Sequence variants of a nanobody designed against a Bacilli terminase

Target, terminase from Bacilli (possibly a single domain): MPKETRNVRKQRLKNDLTAQLKRDGKLQSYWNDLVNDYLTFWEIKEKLKIDIERNGAMVIIKNGSQVFRKRNDAVVEMPKISKRMTDILEVLDIKSTIPDGDDEDDDY

Starting nanobody, numbered sequentially rather than by an antibody scheme: QVQLQESGGGLVQPGGSLRLSCAASGSDISNFLMGWYRQPPGKQREWVATIDLFDKAYYADSVKGRFAISRDNAKNTVYLQMNDLKPEDTAVYYCNAKRGRLDSWGQGTQVTVSS

Here is the predicted structure of the unmutated complex.
Amino acid sequence: MPKETRNVRKQRLKNDLTAQLKRDGKLQSYWNDLVNDYLTFWEIKEKLKIDIERNGAMVIIKNGSQVFRKRNDAVVEMPKISKRMTDILEVLDIKSTIPDGDDEDDDY
Amino acid sequence: QVQLQESGGGLVQPGGSLRLSCAASGSDISNFLMGWYRQPPGKQREWVATIDLFDKAYYADSVKGRFAISRDNAKNTVYLQMNDLKPEDTAVYYCNAKRGRLDSWGQGTQVTVSS
Repeated sequence: MPKETRNVRKQRLKNDLTAQLKRDGKLQSYWNDLVNDYLTFWEIKEKLKIDIERNGAMVIIKNGSQVFRKRNDAVVEMPKISKRMTDILEVLDIKSTIPDGDDEDDDY
Repeated sequence: QVQLQESGGGLVQPGGSLRLSCAASGSDISNFLMGWYRQPPGKQREWVATIDLFDKAYYADSVKGRFAISRDNAKNTVYLQMNDLKPEDTAVYYCNAKRGRLDSWGQGTQVTVSS
């Protein structure tokens, strides 16, 4: 079977969150806007992951004869995006059974 | 958890303005869905306005263009600016804070619009 595309994964996530809101009786427009905000952050996080995969966690900047190492900006932004996604899930009262996001800690 | 205290209600003539305040304590409201509800005499409580954690504001049709909700996270306070008040705006106004299972309410403040 072909790999699930990002758009298909996004739509499934939207359907799952919307179904939970309906079950909870959360029908006002601001609930749905929060779901859309979550999906926007989710998509940004996916793009940041791709940046890190392609460019690594550290990038080398050459300026004439000098060589500098700096963190990939995507690495810096990732925790901020993850925090906002968690904040939205907490407001929505979404349980940890939803895949993606910060519900599950990936400790070493 | 979070405790909410409304203030700023009173008696006002039609066309007048009031600003309600909701001071929160016990928790930082920056990550809460904050709202205003009202209960007119003899009616059920009804939604008025909501401000989300990104400061986006939402309004009931009956108050759009006349009311403005805002939040000051540094003061842990939510406001409702009410302009062009009408007799049908007479109600007890309640502040609400939602986050997950938390659904906290203030005691309410009376707004009376009468000539």

All structures and effects on binding are computed, and should be read as plausible estimates rather than measurements.

(1) With Phe54→Ile, the binder likely ranked below the working design, initially the starting nanobody. In CDR2, Phe54 had packed against target Leu34, Asp37, Phe41, Arg84 and Ile88. The variant could not be placed confidently, suggesting that a smaller, branched side chain filled this site poorly.

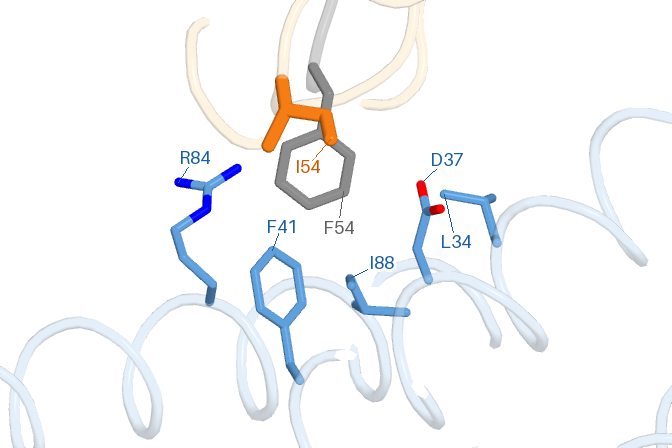
Phe54→Ile beside target Leu34, Phe41 and Ile88, with the old side chain gray, the new one orange and target residues blue. The close-ups each come from a single predicted structure, whose polar contacts are dashed; some don't hold up in repeat predictions, and the text doesn't count them.

(2) For Leu33→Tyr in CDR1, predicted binding worsened sharply. Leu33 had rested against target Tyr30 and Trp31, and no reliable pose emerged without it. The space beside these rings may have been too tight for tyrosine.

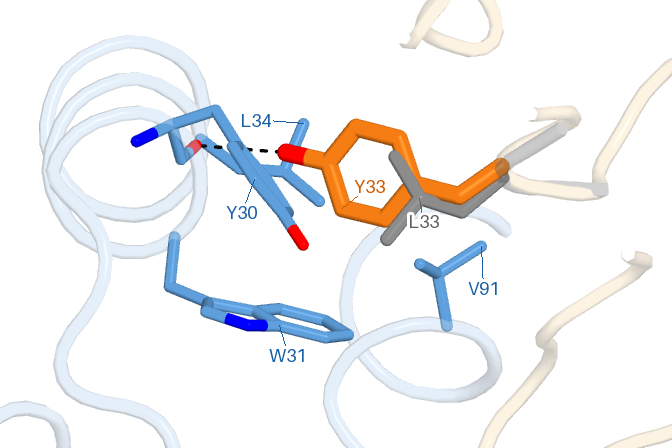
Leu33→Tyr with target Tyr30 and Trp31.

(3) Phe54→Trp/Tyr58→His/Lys98→Tyr likely disfavored complex formation. Besides Phe54, the mutations replaced Tyr58 of CDR2, which lay against target Tyr30 and hydrogen-bonded to target Asp33, and Lys98 of CDR3, which touched target Trp31. The pose became uncertain, and no single mutation could be held responsible.

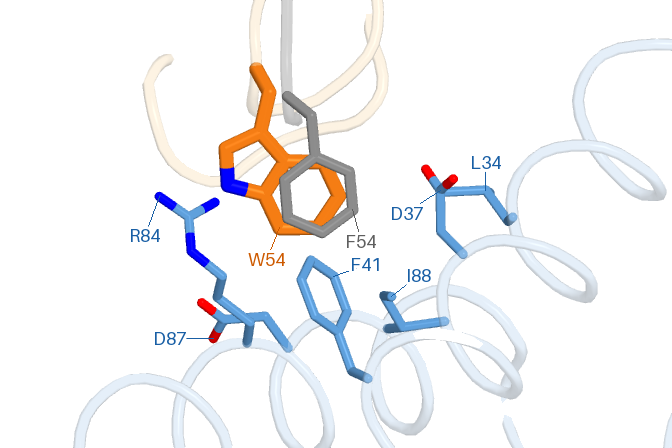
Phe54→Trp with target Leu34, Phe41, Arg84 and Ile88.

(4) Under Leu53→Ile in CDR2, modelled affinity hardly moved. Isoleucine kept the leucine's contacts with target Asp87 and Val91 and also reached Ile88. Either aliphatic shape apparently suited this surface, and Leu53 was retained.

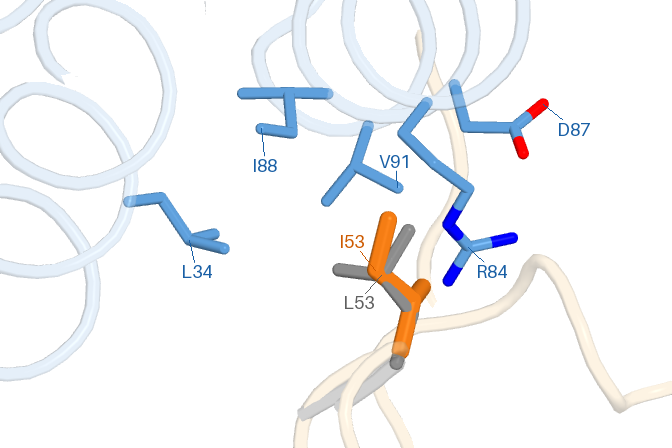
Leu53→Ile with target Asp87, Ile88 and Val91.

(5) Compared with the working design, the binder carrying Tyr58→Arg showed essentially no change in predicted affinity. Arginine still lay against target Tyr30 and replaced the hydrogen bond to target Asp33 with a salt bridge. Binder Tyr37 gained a hydrogen bond to Tyr30 and binder Lys56 packed against Asp33, but binder Asp52 also came near that carboxylate. These effects may have offset one another, and Tyr58 stayed.

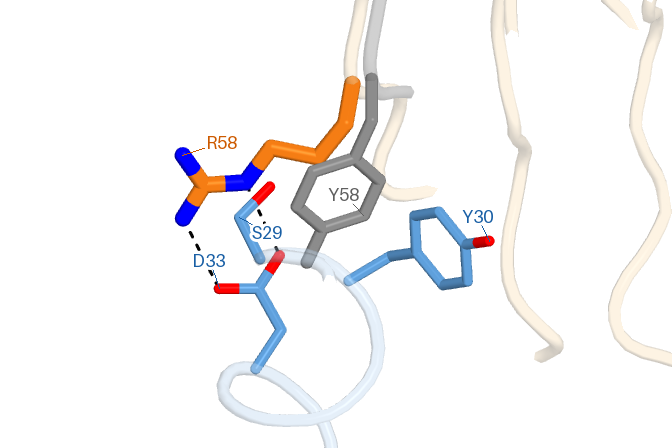
Tyr58→Arg with target Tyr30 and Asp33.

(6) Swapped into CDR3, Gly100→Asn did not appreciably alter computed binding and was not kept. Both residues formed a backbone-to-backbone hydrogen bond with target Glu90, an interaction that needs no particular side chain.

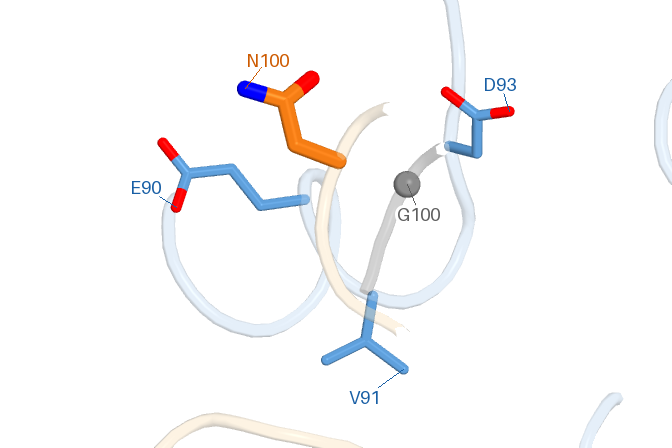
Gly100→Asn with target Glu90, Val91 and Asp93.

(7) With Gly100→Leu, the binder likely ranked alongside the working design. The backbone bond persisted, leucine added packing against target Glu90, and binder Asn31 gained a hydrogen bond to target Arg84. The extra contacts brought no evident benefit, so glycine remained.

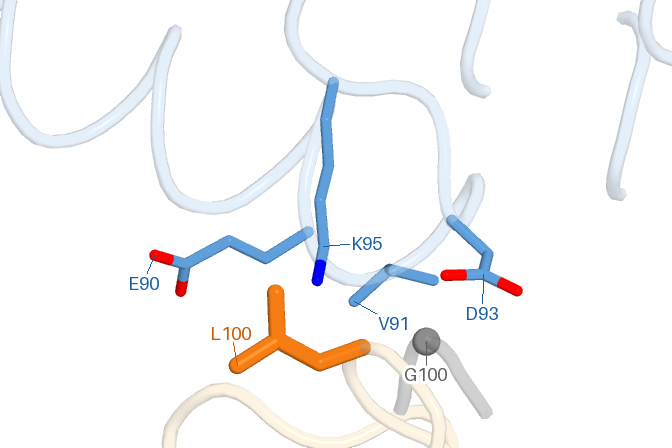
Gly100→Leu with target Glu90, Val91 and Asp93.

(8) For Leu33→Asp, the prediction was much weaker binding. No dependable pose was found. Aspartate would have put a charge against target Tyr30 and Trp31, presumably shedding water without finding a compensating partner.

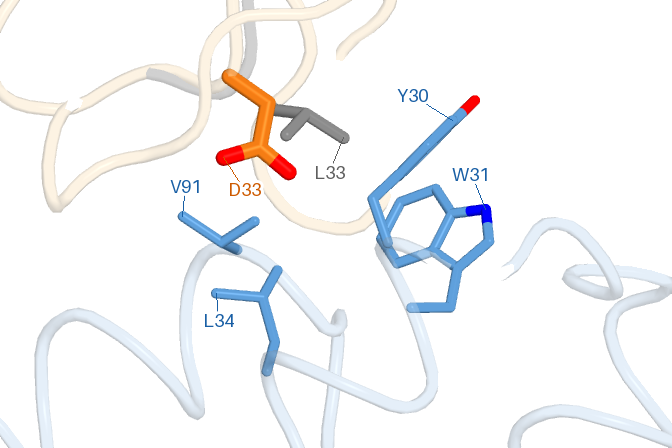
Leu33→Asp laid onto the working design's pose, with target Tyr30 and Trp31.

(9) Phe54→Arg likely disfavored complex formation strongly, and the binder's position was left unresolved. Although target Asp37 offered a possible charge partner, a flexible cation probably fitted badly among target Leu34, Phe41 and Ile88 and beside the like-charged Arg84.

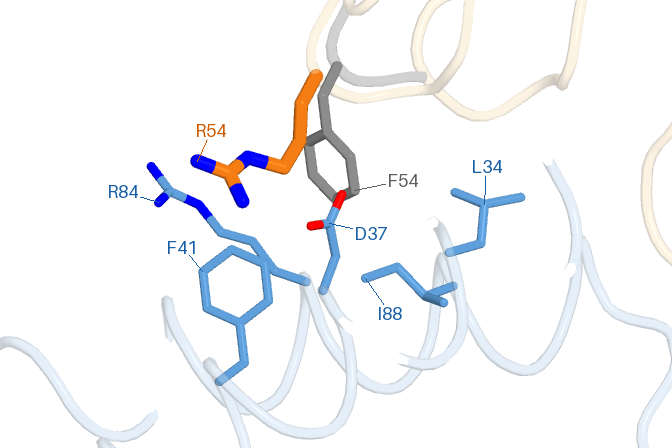
Phe54→Arg with target Leu34, Asp37, Phe41, Arg84 and Ile88.

(10) Under Arg99→His in CDR3, predicted affinity moved upward, and the variant became the working design. Arginine had packed against target Glu90 and formed a salt bridge with it, whereas histidine settled against target Val91. A compact ring on a nonpolar residue may have been worth more than an ion pair, which water readily weakens.

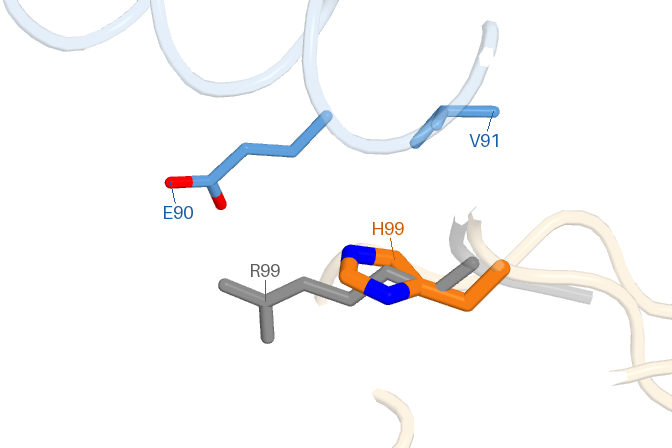
Arg99→His with target Glu90 and Val91.

(11) Relative to the working design, the binder carrying Leu33→Phe showed a large predicted loss of affinity. As with tyrosine, no trustworthy pose remained. Since phenylalanine has no hydroxyl, the bulk of the ring beside target Tyr30 and Trp31 seemed the shared problem.

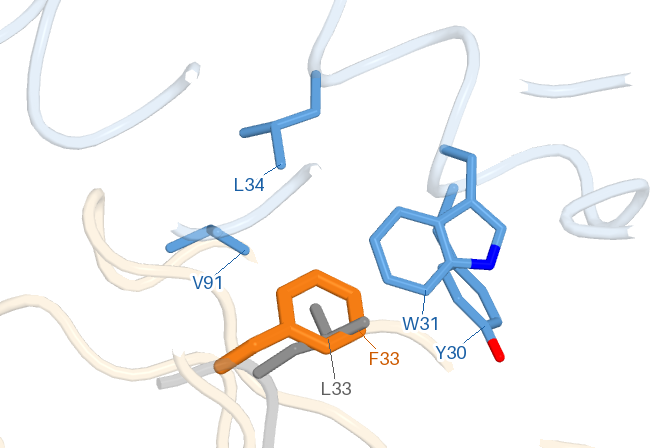
Leu33→Phe with target Tyr30 and Trp31.

(12) Introduced together, Leu33→Phe/Tyr58→Trp/His99→Arg severely impaired modelled binding. The variant, which had no secure pose, enlarged two residues facing target Tyr30 and removed the histidine from target Val91. Phe33 alone had caused a loss of this order, so little could be learned about Trp58.

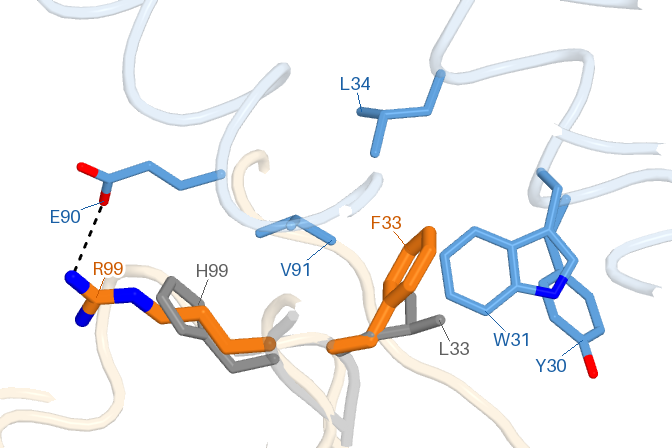
Leu33→Phe and His99→Arg with target Tyr30, Trp31, Glu90 and Val91.

(13) With Asn31→Ile/Leu33→Arg/Leu53→Ile, the binder likely ranked far below the working design. Asn31 of CDR1 had hydrogen-bonded to target Arg84, as had the Leu53 backbone, and both residues touched target Asp87. The variant could not be positioned reliably. Ile53 had been tolerated earlier, which pointed to the bulky, charged Arg33 or the loss of the Asn31 amide, though neither was tested alone.

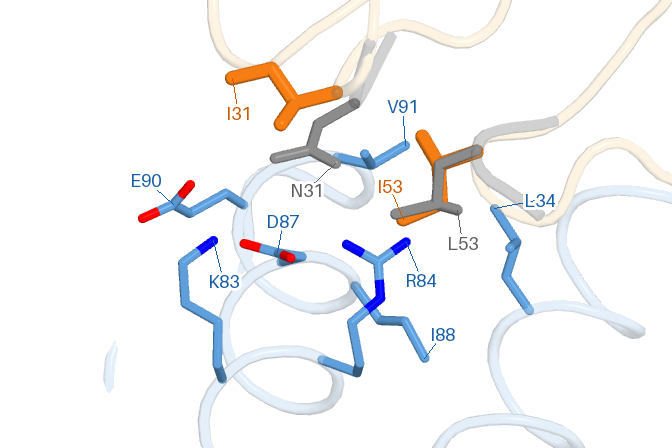
Leu53→Ile and Asn31→Ile laid onto the working design's pose, with target Arg84, Asp87 and Val91.

(14) For Phe54→Tyr, predicted binding worsened. Tyrosine still packed against target Phe41 and Ile88 and formed a hydrogen bond to the backbone of target Arg84, but lost the packing against Leu34, Asp37 and Arg84. Accommodating the hydroxyl may have shifted the ring from its best position.

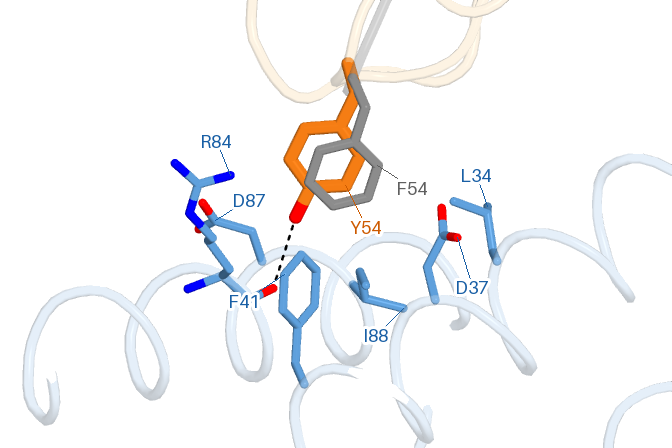
Phe54→Tyr with target Leu34, Phe41, Arg84 and Ile88.

(15) Arg101→Ile in CDR3 likely disfavored complex formation, despite removing a positive charge near target Lys95. Isoleucine only grazed target Asp93, and binder His99 lost its contact with target Val91. Arginine may have helped to position the loop near the acidic Asp93.

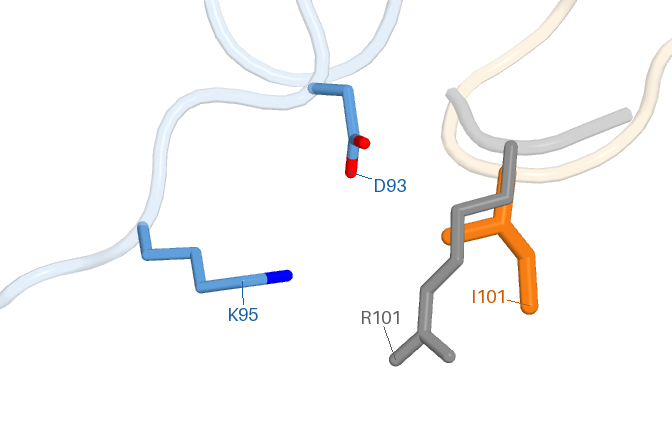
Arg101→Ile with target Asp93 and Lys95.

(16) Under Lys56→Glu in CDR2, computed affinity fell steeply. The salt bridge to target Asp33 disappeared, and glutamate found no lasting partner. The charge reversal probably turned attraction into repulsion near target Asp33 and Asp37.

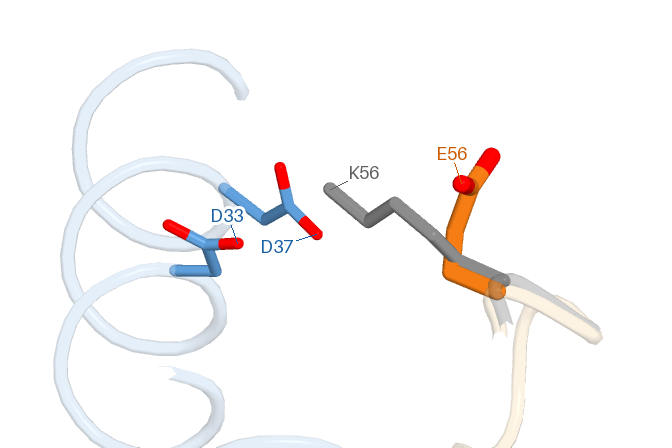
Lys56→Glu with target Asp33 and Asp37.

(17) Compared with the working design, the binder carrying Asp55→Gly showed a predicted gain in affinity, and the mutation was carried forward with His99. Neither residue made steady contact with the target, so contacts did not explain the result. Glycine may have eased the CDR2 turn, or removing a negative charge may have suited the acidic surface nearby.

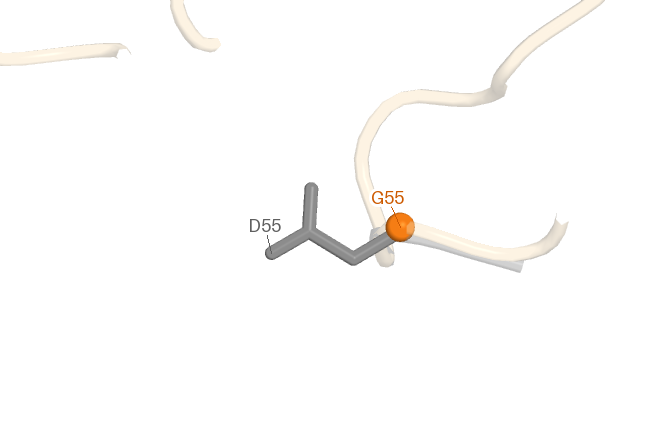
Asp55→Gly, with no target residue close enough to be drawn.

(18) Placed in the working design, Asn31→Tyr/Leu33→Arg/Thr50→Leu greatly impaired predicted binding and left the pose in doubt. Asn31 had touched target Asp87, while Leu33 and Thr50 of CDR2 both met target Tyr30. All three replacements were larger and may have crowded the interface, but their effects could not be separated.

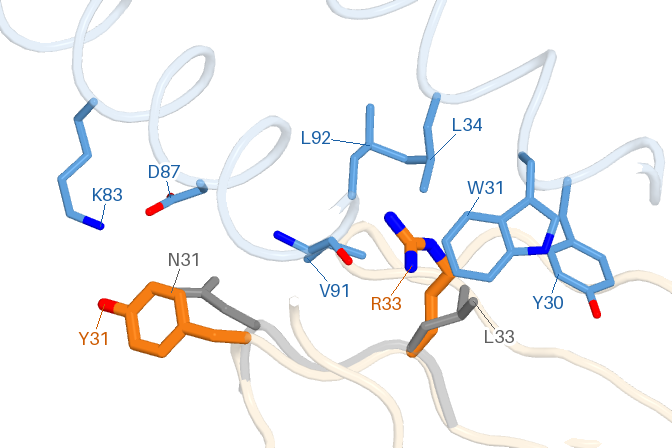
Leu33→Arg and Asn31→Tyr laid onto the working design's pose, with target Tyr30, Trp31 and Asp87.

(19) With Leu33→Val/Asp52→Asn/Tyr58→Phe, the binder likely ranked above the working design, and all three mutations were kept. Valine preserved the contacts with target Tyr30 and Trp31. Asn52 in CDR2 still met target Leu34, without placing a negative charge near target Asp37. Phe58 gave up the hydrogen bond to target Asp33 but still packed against it and Tyr30. Elsewhere, binder Tyr37 gained a hydrogen bond to Tyr30, Leu53 reached Leu34 and Lys56 packed against Asp33, while Phe54 lost contact with Asp37. Relief of charge repulsion was a plausible contributor, although no mutation was isolated.

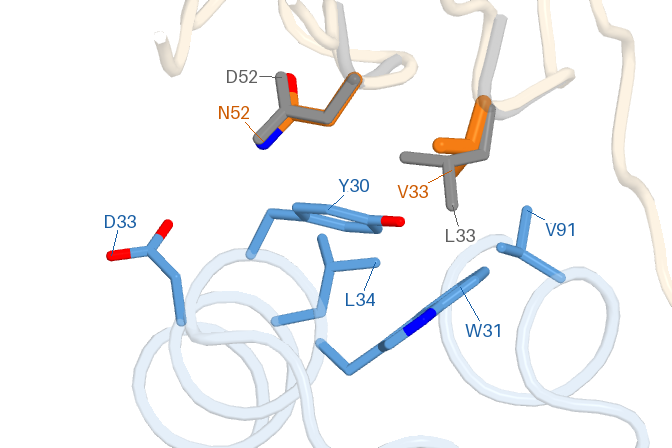
Leu33→Val and Asp52→Asn with target Tyr30, Trp31, Asp33 and Leu34.

The best design carried Leu33→Val/Asp52→Asn/Asp55→Gly/Tyr58→Phe/Arg99→His. It had a confidently modelled interface and was predicted to bind far better than the starting nanobody.

Final sequence: QVQLQESGGGLVQPGGSLRLSCAASGSDISNFVMGWYRQPPGKQREWVATINLFGKAFYADSVKGRFAISRDNAKNTVYLQMNDLKPEDTAVYYCNAKHGRLDSWGQGTQVTVSS

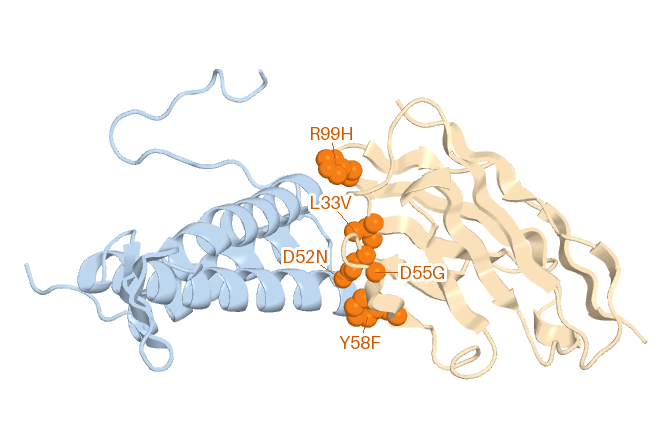
The final complex, with the target pale blue, the binder pale orange and the side chains that differ from the start as orange spheres.

Overall, the predictions favored closely fitted nonpolar side chains on the target's helices. Binder position 33 called for a modest aliphatic residue, leucine or valine, against target Tyr30 and Trp31. Binder Tyr37, Trp47, Thr50, Phe58 and Lys98 completed the contacts around these two rings. Position 54 favored phenylalanine against target Leu34, Phe41, Arg84 and Ile88, while position 53 accepted leucine or isoleucine beside target Asp87 and Val91.

Near target Asp33 and Asp37, the favored CDR2 kept a positive Lys56 and had neutral residues at 52 and 55. In CDR3, the predictions preferred histidine at 99 against target Val91, and arginine at 101, which formed a salt bridge with target Asp93 in the final model. Position 100 bonded through its backbone and tolerated each side chain tried. The changes to avoid, on these predictions, were aromatic or charged residues at 33, smaller, more polar or charged replacements for Phe54, a negative charge at 56 and isoleucine at 101.